Mutating a minibinder against a Vibrio DUF2190 family protein

The target, a DUF2190 family protein from Vibrio (possibly one domain of it): MSSVYARRSGTKRGYPVKASTTIQASEPVFLLAGFAVPLAGADDSAKFCGVSTFVVESSGVDGEMTVEVEHQQFALKNGGDIAPADVGEMAYFSDIYTVTKDSTAHPAAGTIAQLEGDWVWIIPAVA

The starting binder, 63 residues with three helices: SRSEELYYRALDEIREEGRRGDSPARAMLAFVLENNRASLGSLPPEQRRRNEEEIRKIEEVLQ

A model of the two together, with the target as the first chain:
């Protein structure tokens, strides 16, 4: 480590990755019981924490690897059911780049900040 | 893997949106391009070849 202090700057964070998990670069990442998983490993108790900046392959135990994520607002596709009246409410991932207001079997994406055409700006559920 | 296949299918869909000039889609592709270029050196050979192909596809859409 070349840094004199441990510090965090900007919008990047590191999260421990669940065992036997691969996360591609630039894919949404979720915390499931404190460990990072991709959408395929998430359930409706998982929360979106950001978009990965690097590929991570974990095959060992939980937390053996760390994924770096970018944590900021992201534009995601509207699943077709989010309207202007929903701004300020929670959205949920129904597909890798798509959100819905239906919480059933969908991990939390975050707060709906703005609609823009067929896109929804999301503040990640993990603060 | 299934997770990997869903990821690449989603990229195909976003590229299609970007070809139509969709501004958020094009911004997302630029973000993906930057990250995927940065991670190339960390990939096993098979995944690196796949990622290089995806980078070329994104470059075509953005240029």
């Amino acid at each position: 480590m070349s840094s004199v202090y441990a510090r965090r700057s900007g919008t990047k964070r590191g999260y421990p990755v669940k065992a036997s998990t691969t996360i591609q670069a630039s894919e949404p990442v979720f915390l499931l019981a404190g460990f990072a998983v991709p959408l395929a490993g998430a359930d409706d108790s998982a929360k979106f924490c950001g978009v990965s900046t690097f590929v991570v392959e974990s095959s060992g135990v939980d937390g053996e690897m760390t994924v770096e994520v970018e944590h900021q607002q992201f534009a995601l596709k509207n699943g077709g059911d989010i309207a202007p009246a929903d701004v300020g409410e929670m959205a949920y991932f129904s597909d890798i780049y798509t959100v819905t207001k239906d919480s059933t079997a969908h991990p939390a994406a975050g707060t709906i900040a703005q609609l823009e055409g067929d896109w929804v700006w999301i503040i990640p559920a993990v603060a | 893997s299934r997770s990997e296949e869903l990821y690449y299918r989603a990229l195909d869909e976003i590229r299609e949106e970007g070809r139509r000039g969709d501004s958020p889609a094009r911004a997302m592709l630029a973000f993906v391009l930057e990250n995927n270029r940065a991670s190339l050196g960390s990939l096993p050979p098979e995944q690196r070849r796949r990622n290089e192909e995806e980078i070329r596809k994104i470059e075509e859409v953005l240029q």

The site spans target strands and loops. It offers nonpolar and aromatic side chains (F54, V55, I96, Y97, W119), neutral polar ones (Q24, S26) and charges (E27, E57, K77, D95). All structures and binding changes here are computed, not measured. Every mutation is in the binder, and each variant is compared with the parent sequence, the best design up to that point.

1. Q: How would binding shift if the binder took on Q47L? A: It is predicted to stay about the same, so the parent sequence stands. In helix 3, glutamine only grazes target V55 and E57, while leucine rests against them. Binder A38 loses target F54, which may cancel any gain.

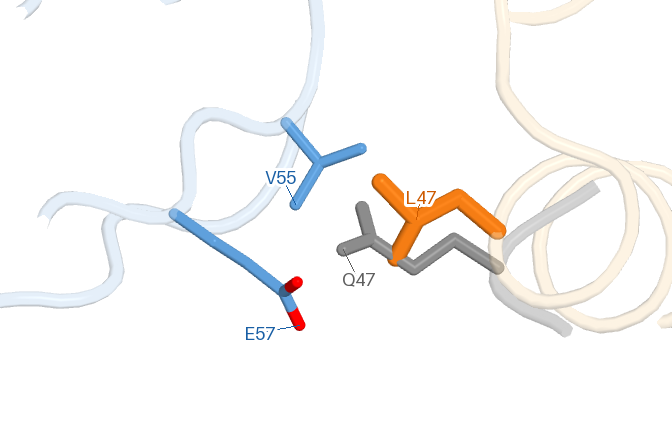
Q47L near target V55 and E57, with the old binder laid onto the new pose, the old side chain gray, the new one orange and target residues blue. Only one of the repeated predictions is pictured each time, with dashes for its possible hydrogen bonds; the discussion ignores those that don't recur across predictions.

2. Q: Does L6E give better affinity than the parent sequence has? A: No, predicted affinity is about equal, and the mutation is not kept. Leucine in helix 1 lies against target I96, which glutamate hardly reaches, and binder A38 again leaves target F54. Neither contact seems essential.

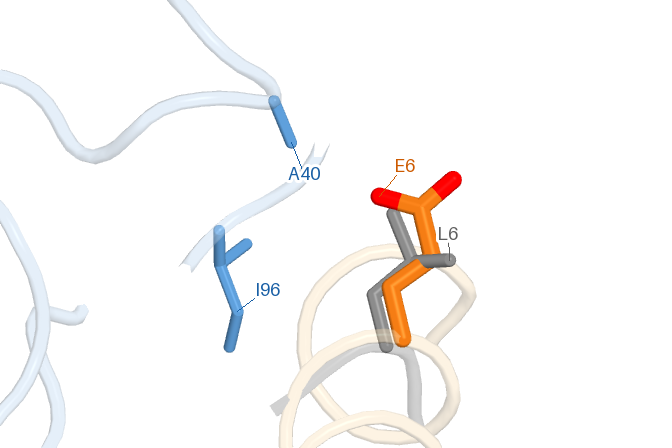
L6E with target A40 and I96.

3. Q: Is the Y7N variant a stronger or weaker binder? A: Neither; it is modelled as on par, and Y7 stays. This helix 1 tyrosine touches target Q24 and E27 and hydrogen-bonds to the target A25 backbone. Asparagine instead bonds to target E27 and meets I96. Binder S3 and E4 gain contacts while A10 and I14 lose some, suggesting an even trade.

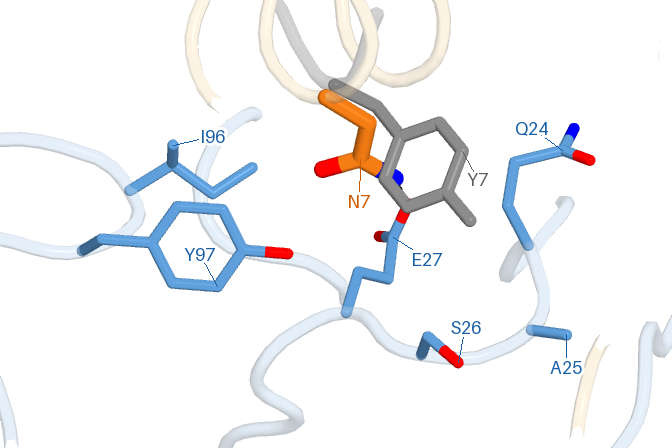
Y7N with target Q24, A25, E27 and I96.

4. Q: Claim: the E17D variant binds better than the parent sequence. Agree or disagree? A: Agree, it is predicted to bind better, and it becomes the parent sequence. The shorter acid in helix 1 keeps the salt bridge to target K77 and adds a hydrogen bond to target Y97. That bond plausibly outweighs the new closeness of binder R20 to the like-charged target K77.

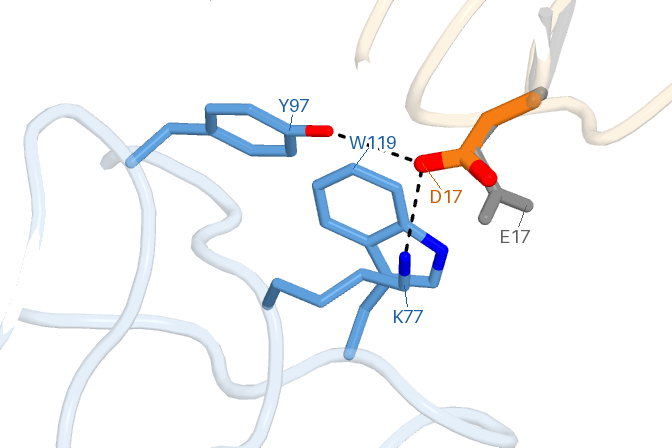
E17D with target K77, Y97 and W119.

5. Q: With Q47L on this new parent sequence, is binding tightened or loosened? A: Loosened, by the prediction, so it is dropped. Here the glutamine hydrogen-bonds to target Q24, which leucine cannot do as it settles against target V55. Binder N36 also loses its bond to target S26, and binder L43 leaves V55. The same mutation may cost more now because the glutamine has a polar partner.

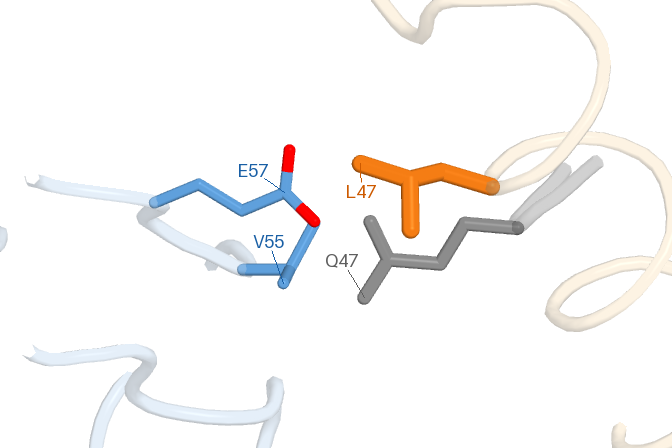
Q47L with target V55 and E57, the old binder laid onto the new pose.

6. Q: How should the N51L variant rank against the parent sequence? A: Below it in predicted binding, so N51 remains. This helix 3 asparagine just brushes target Q24, and leucine finds no lasting partner. The bond from binder N36 to target S26 disappears, but the contacts give no clear explanation.

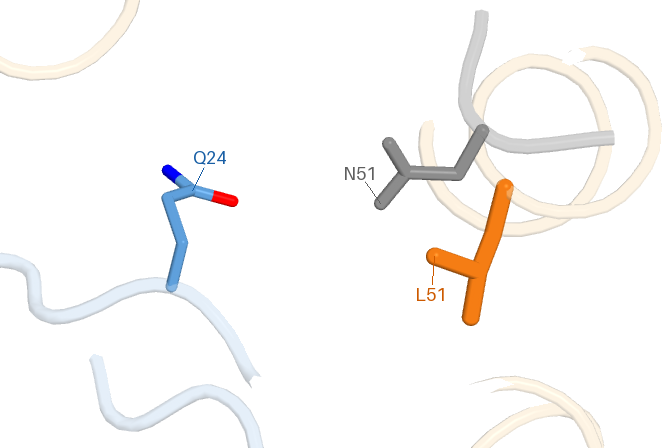
N51L with target Q24.

7. Q: How would binding shift with S3V and L6F together? A: It is expected to weaken, and neither is kept. In helix 1, valine turns a glancing contact with target A40 into a firmer one, and phenylalanine reaches beyond target I96 to L39 and D95. Binder N36 loses its bond to target S26. More contact need not help, though the two mutations cannot be judged separately.

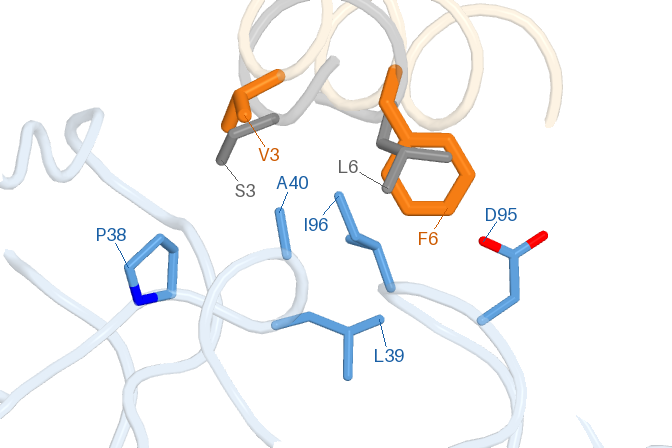
S3V and L6F with target L39, A40, D95 and I96.

8. Q: Does V32L give better affinity? A: No, predicted affinity is far poorer, and V32 stays. Valine in helix 2 sits against target S26; with leucine, the binder cannot be placed reliably. The longer side chain may not fit there.

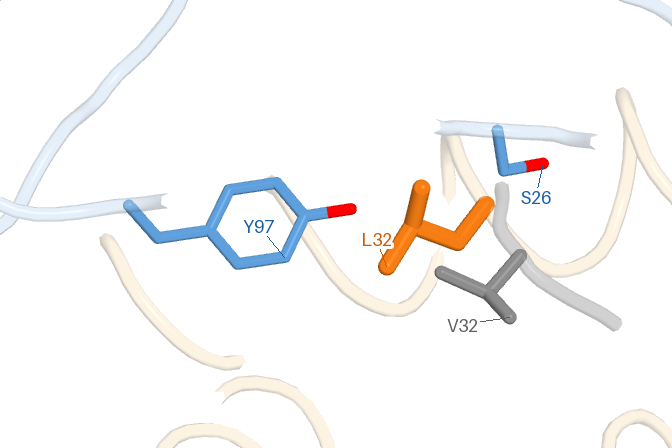
V32L with target S26 and Y97.

9. Q: Is the S39V variant stronger or weaker? A: Much weaker in the prediction, so it is discarded. This helix 2 serine nestles against target F54 and V55 and hydrogen-bonds to the V55 backbone. The variant has no dependable pose to inspect, but valine lacks the hydroxyl and adds bulk, and either could matter.

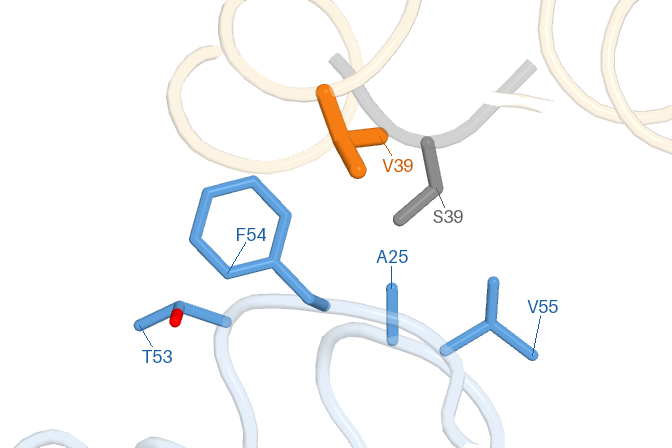
S39V with target T53, F54 and V55.

10. Q: Claim: the variant with M28Y and L43W binds better. Agree or disagree? A: Disagree; it is computed to bind far worse, and the parent sequence stands. Methionine in helix 2 touches target Y97 and W119. Tyrosine gives up W119 but hydrogen-bonds to target Y97 and the S26 backbone. In the loop after helix 2, tryptophan adds target A25 to leucine's contact with V55. Binder L6 leaves target I96, so the larger rings may displace the binder, though neither is tested alone.

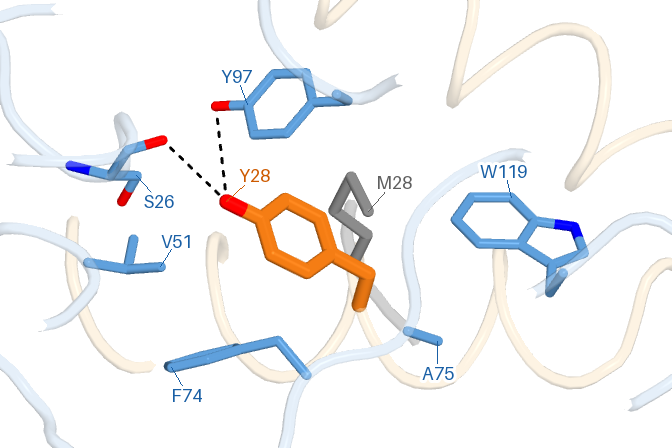
M28Y with target S26, Y97 and W119.

11. Q: With S39D and N51D, is binding tightened or loosened? A: Greatly loosened, as modelled, and both are dropped. Binder D39 retains target F54 and a bond to the V55 backbone but no longer lies snugly against V55. Binder D51 has no stable partner, and binder L6 and N36 lose contacts. Alongside S39V, this suggests position 39 prefers a small neutral residue, although N51D may share the blame.

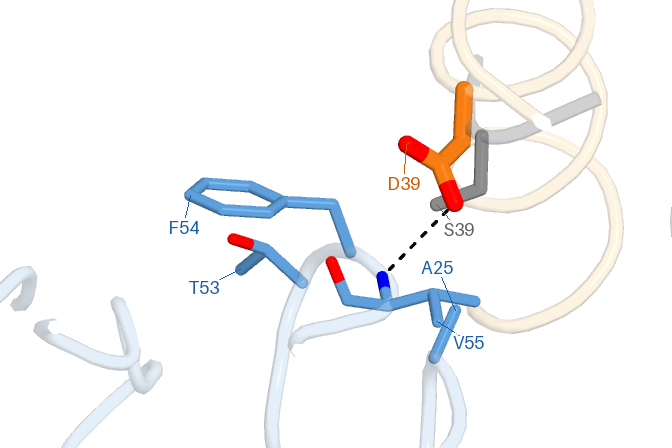
S39D with target T53, F54 and V55.

12. Q: How should the A10V variant rank? A: Far below the parent sequence in predicted binding, so A10 stays. This helix 1 alanine tucks against target I96 and Y97, whereas valine leaves the binding arrangement uncertain. There is probably little room beyond a methyl group, and valine is also less suited to helices.

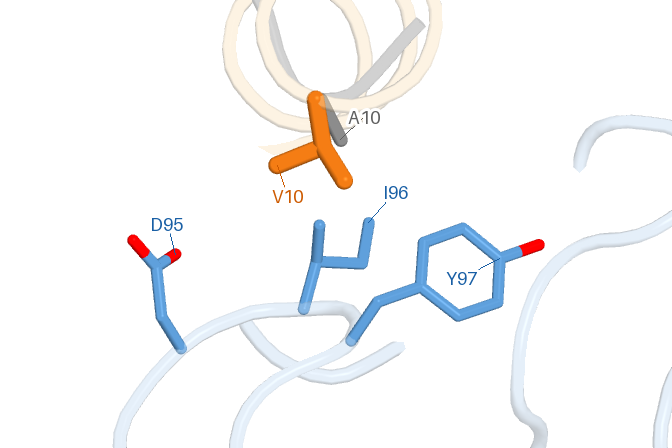
A10V with target D95, I96 and Y97.

13. Q: How would binding shift with S42T? A: It is predicted to weaken, and S42 remains. The loop serine leans on target F54, while threonine only skims target V55. Its extra methyl group may disturb how the loop sits.

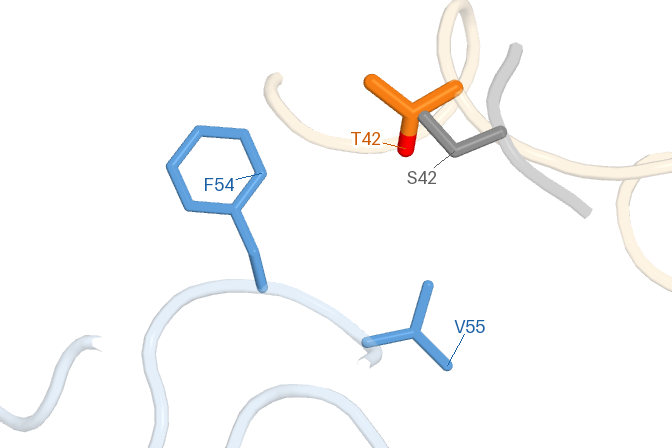
S42T with target F54 and V55.

14. Q: Does L43K give better affinity? A: No, the expected affinity is far poorer, so it is set aside. Lysine keeps leucine's contact with target V55 and also reaches F54. The likely cost is a positive charge beside nonpolar groups, with no salt bridge to compensate.

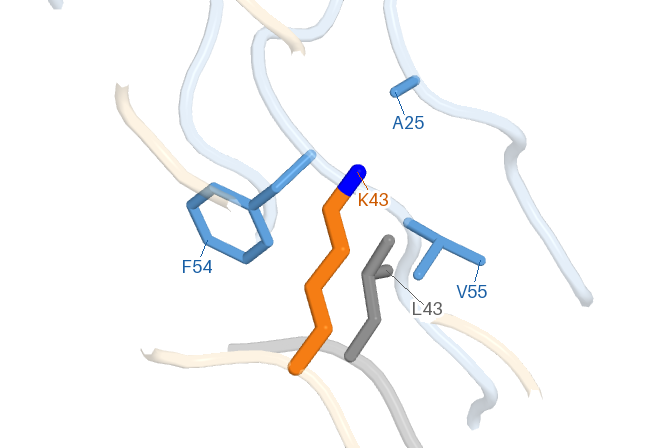
L43K with target A25, F54 and V55, the old binder laid onto the new pose.

15. Q: Is the variant with Y7K and Y8K stronger or weaker? A: Weaker, by computation, and neither is kept. Binder K7 still bonds to the target A25 backbone but loses the ring's contacts with Q24 and E27. Position 8 goes from grazing target Q24 to having no consistent partner, and other helix 1 contacts reshuffle. Since Y7N is tolerated, losing the ring at 7 is unlikely to be the whole reason.

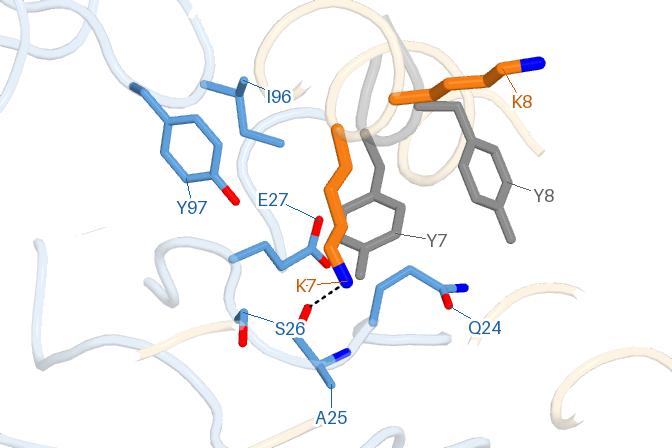
Y7K and Y8K with target Q24, A25 and E27.

16. Q: Claim: the N36Q variant binds better. Agree or disagree? A: Agree, it is predicted to bind far better, and it becomes the parent sequence. This helix 2 position gives up its hydrogen bond to target S26, and glutamine only lightly meets target A25. However, binder F31 now touches S26 and bonds to it through its own backbone, binder L11 reaches target Y97, and binder R20 moves away from target K77. The benefit seems to come from a better overall seating, even though binder S39 leaves target F54.

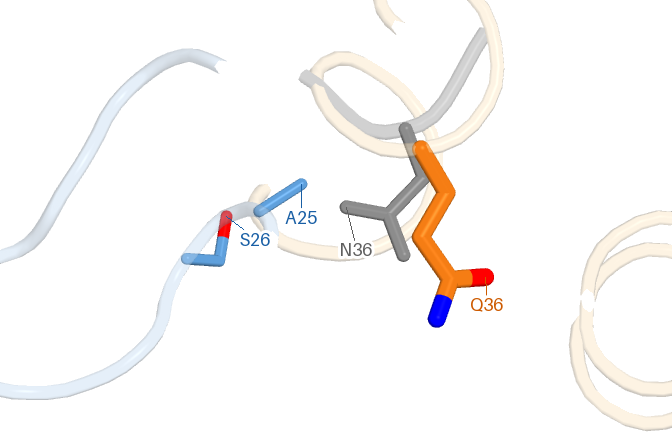
N36Q with target A25 and S26.

17. Q: With L6I and Y7H, is binding tightened or loosened? A: Sharply loosened in the prediction, so the parent sequence stands. Isoleucine still meets target I96, but histidine exchanges tyrosine's contacts with target Q24, A25 and E27 for one with S26. Binder L11 loses target Y97, and binder F31 loses its backbone bond to target S26. The pair may undo the seating gained with N36Q.

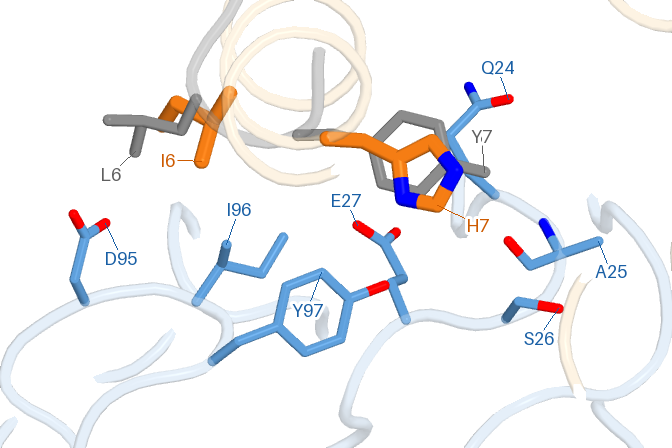
L6I and Y7H with target Q24, A25, S26, E27 and I96.

18. Q: How should the variant with M28F and Q47L rank? A: Far below the parent sequence in computed binding, and both are dropped. Phenylalanine keeps target Y97 but loses W119, as tyrosine does at this position. Leucine forfeits the hydrogen bond that glutamine now makes to target E57. Binder F31 and S39 also lose their bonds to target S26 and V55. Either mutation could be responsible.

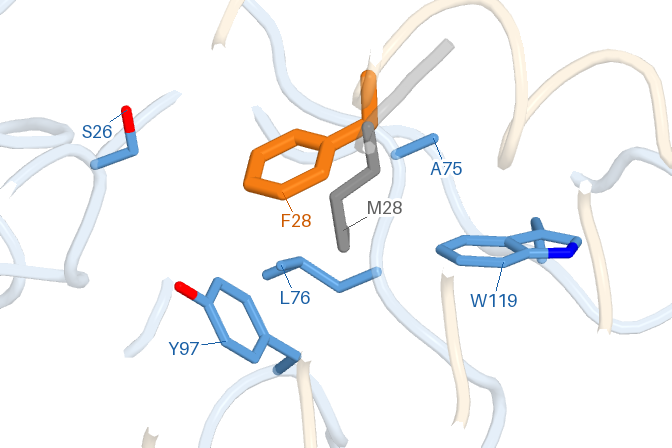
M28F with target S26, Y97 and W119.

19. Q: How would binding shift with L43I and P44S? A: It is predicted to strengthen, and both are carried forward. Isoleucine preserves the nonpolar contact with target V55. Proline merely rests against target E57, whereas serine, with a hydroxyl and a free backbone NH, hydrogen-bonds to it through side chain and backbone. Binder Q47 gains a bond to target Q24 and contact with V55, while binder S42 leaves target F54. The new bonds are a plausible cause, but neither mutation is isolated.

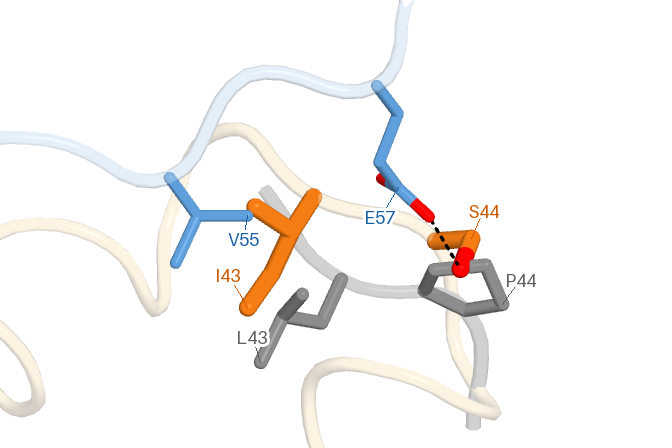
L43I and P44S with target V55 and E57.

The best design carries E17D, N36Q, L43I and P44S. It has a confidently modelled interface and is predicted to bind far better than the start.

Its sequence: SRSEELYYRALDEIREDGRRGDSPARAMLAFVLENQRASLGSISPEQRRRNEEEIRKIEEVLQ

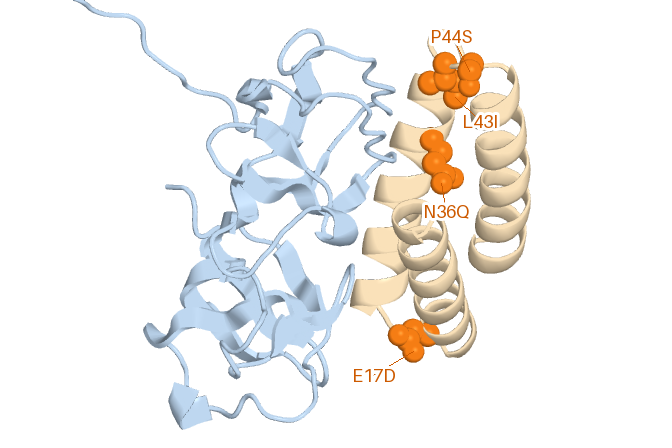
The whole final complex, with the target pale blue, the binder pale orange and side chains that differ from the start as orange spheres.

What does this target want? The predictions favor compact binder residues where the fit appears close: A10 against target I96 and Y97, V32 against target S26, and S39 at the target V55 backbone. They favor a short acid at binder position 17 for target K77, and glutamine at 36, which appears to help binder F31 engage target S26. Flexible binder M28 spans target Y97 and W119. Around target V55 and E57, the favored binder combination is aliphatic I43 with hydrogen-bonding S44 and Q47.

The predictions argue against enlarging binder positions 10, 32, 39 or 42, placing lysine at 43, or using leucine at 51 or in place of a hydrogen-bonded Q47. Aromatic rings at 28 also fare badly, though only in paired mutations. Binder positions 6 and 7 each tolerate a polar substitution in the starting design, but every later paired mutation involving them is predicted to weaken binding.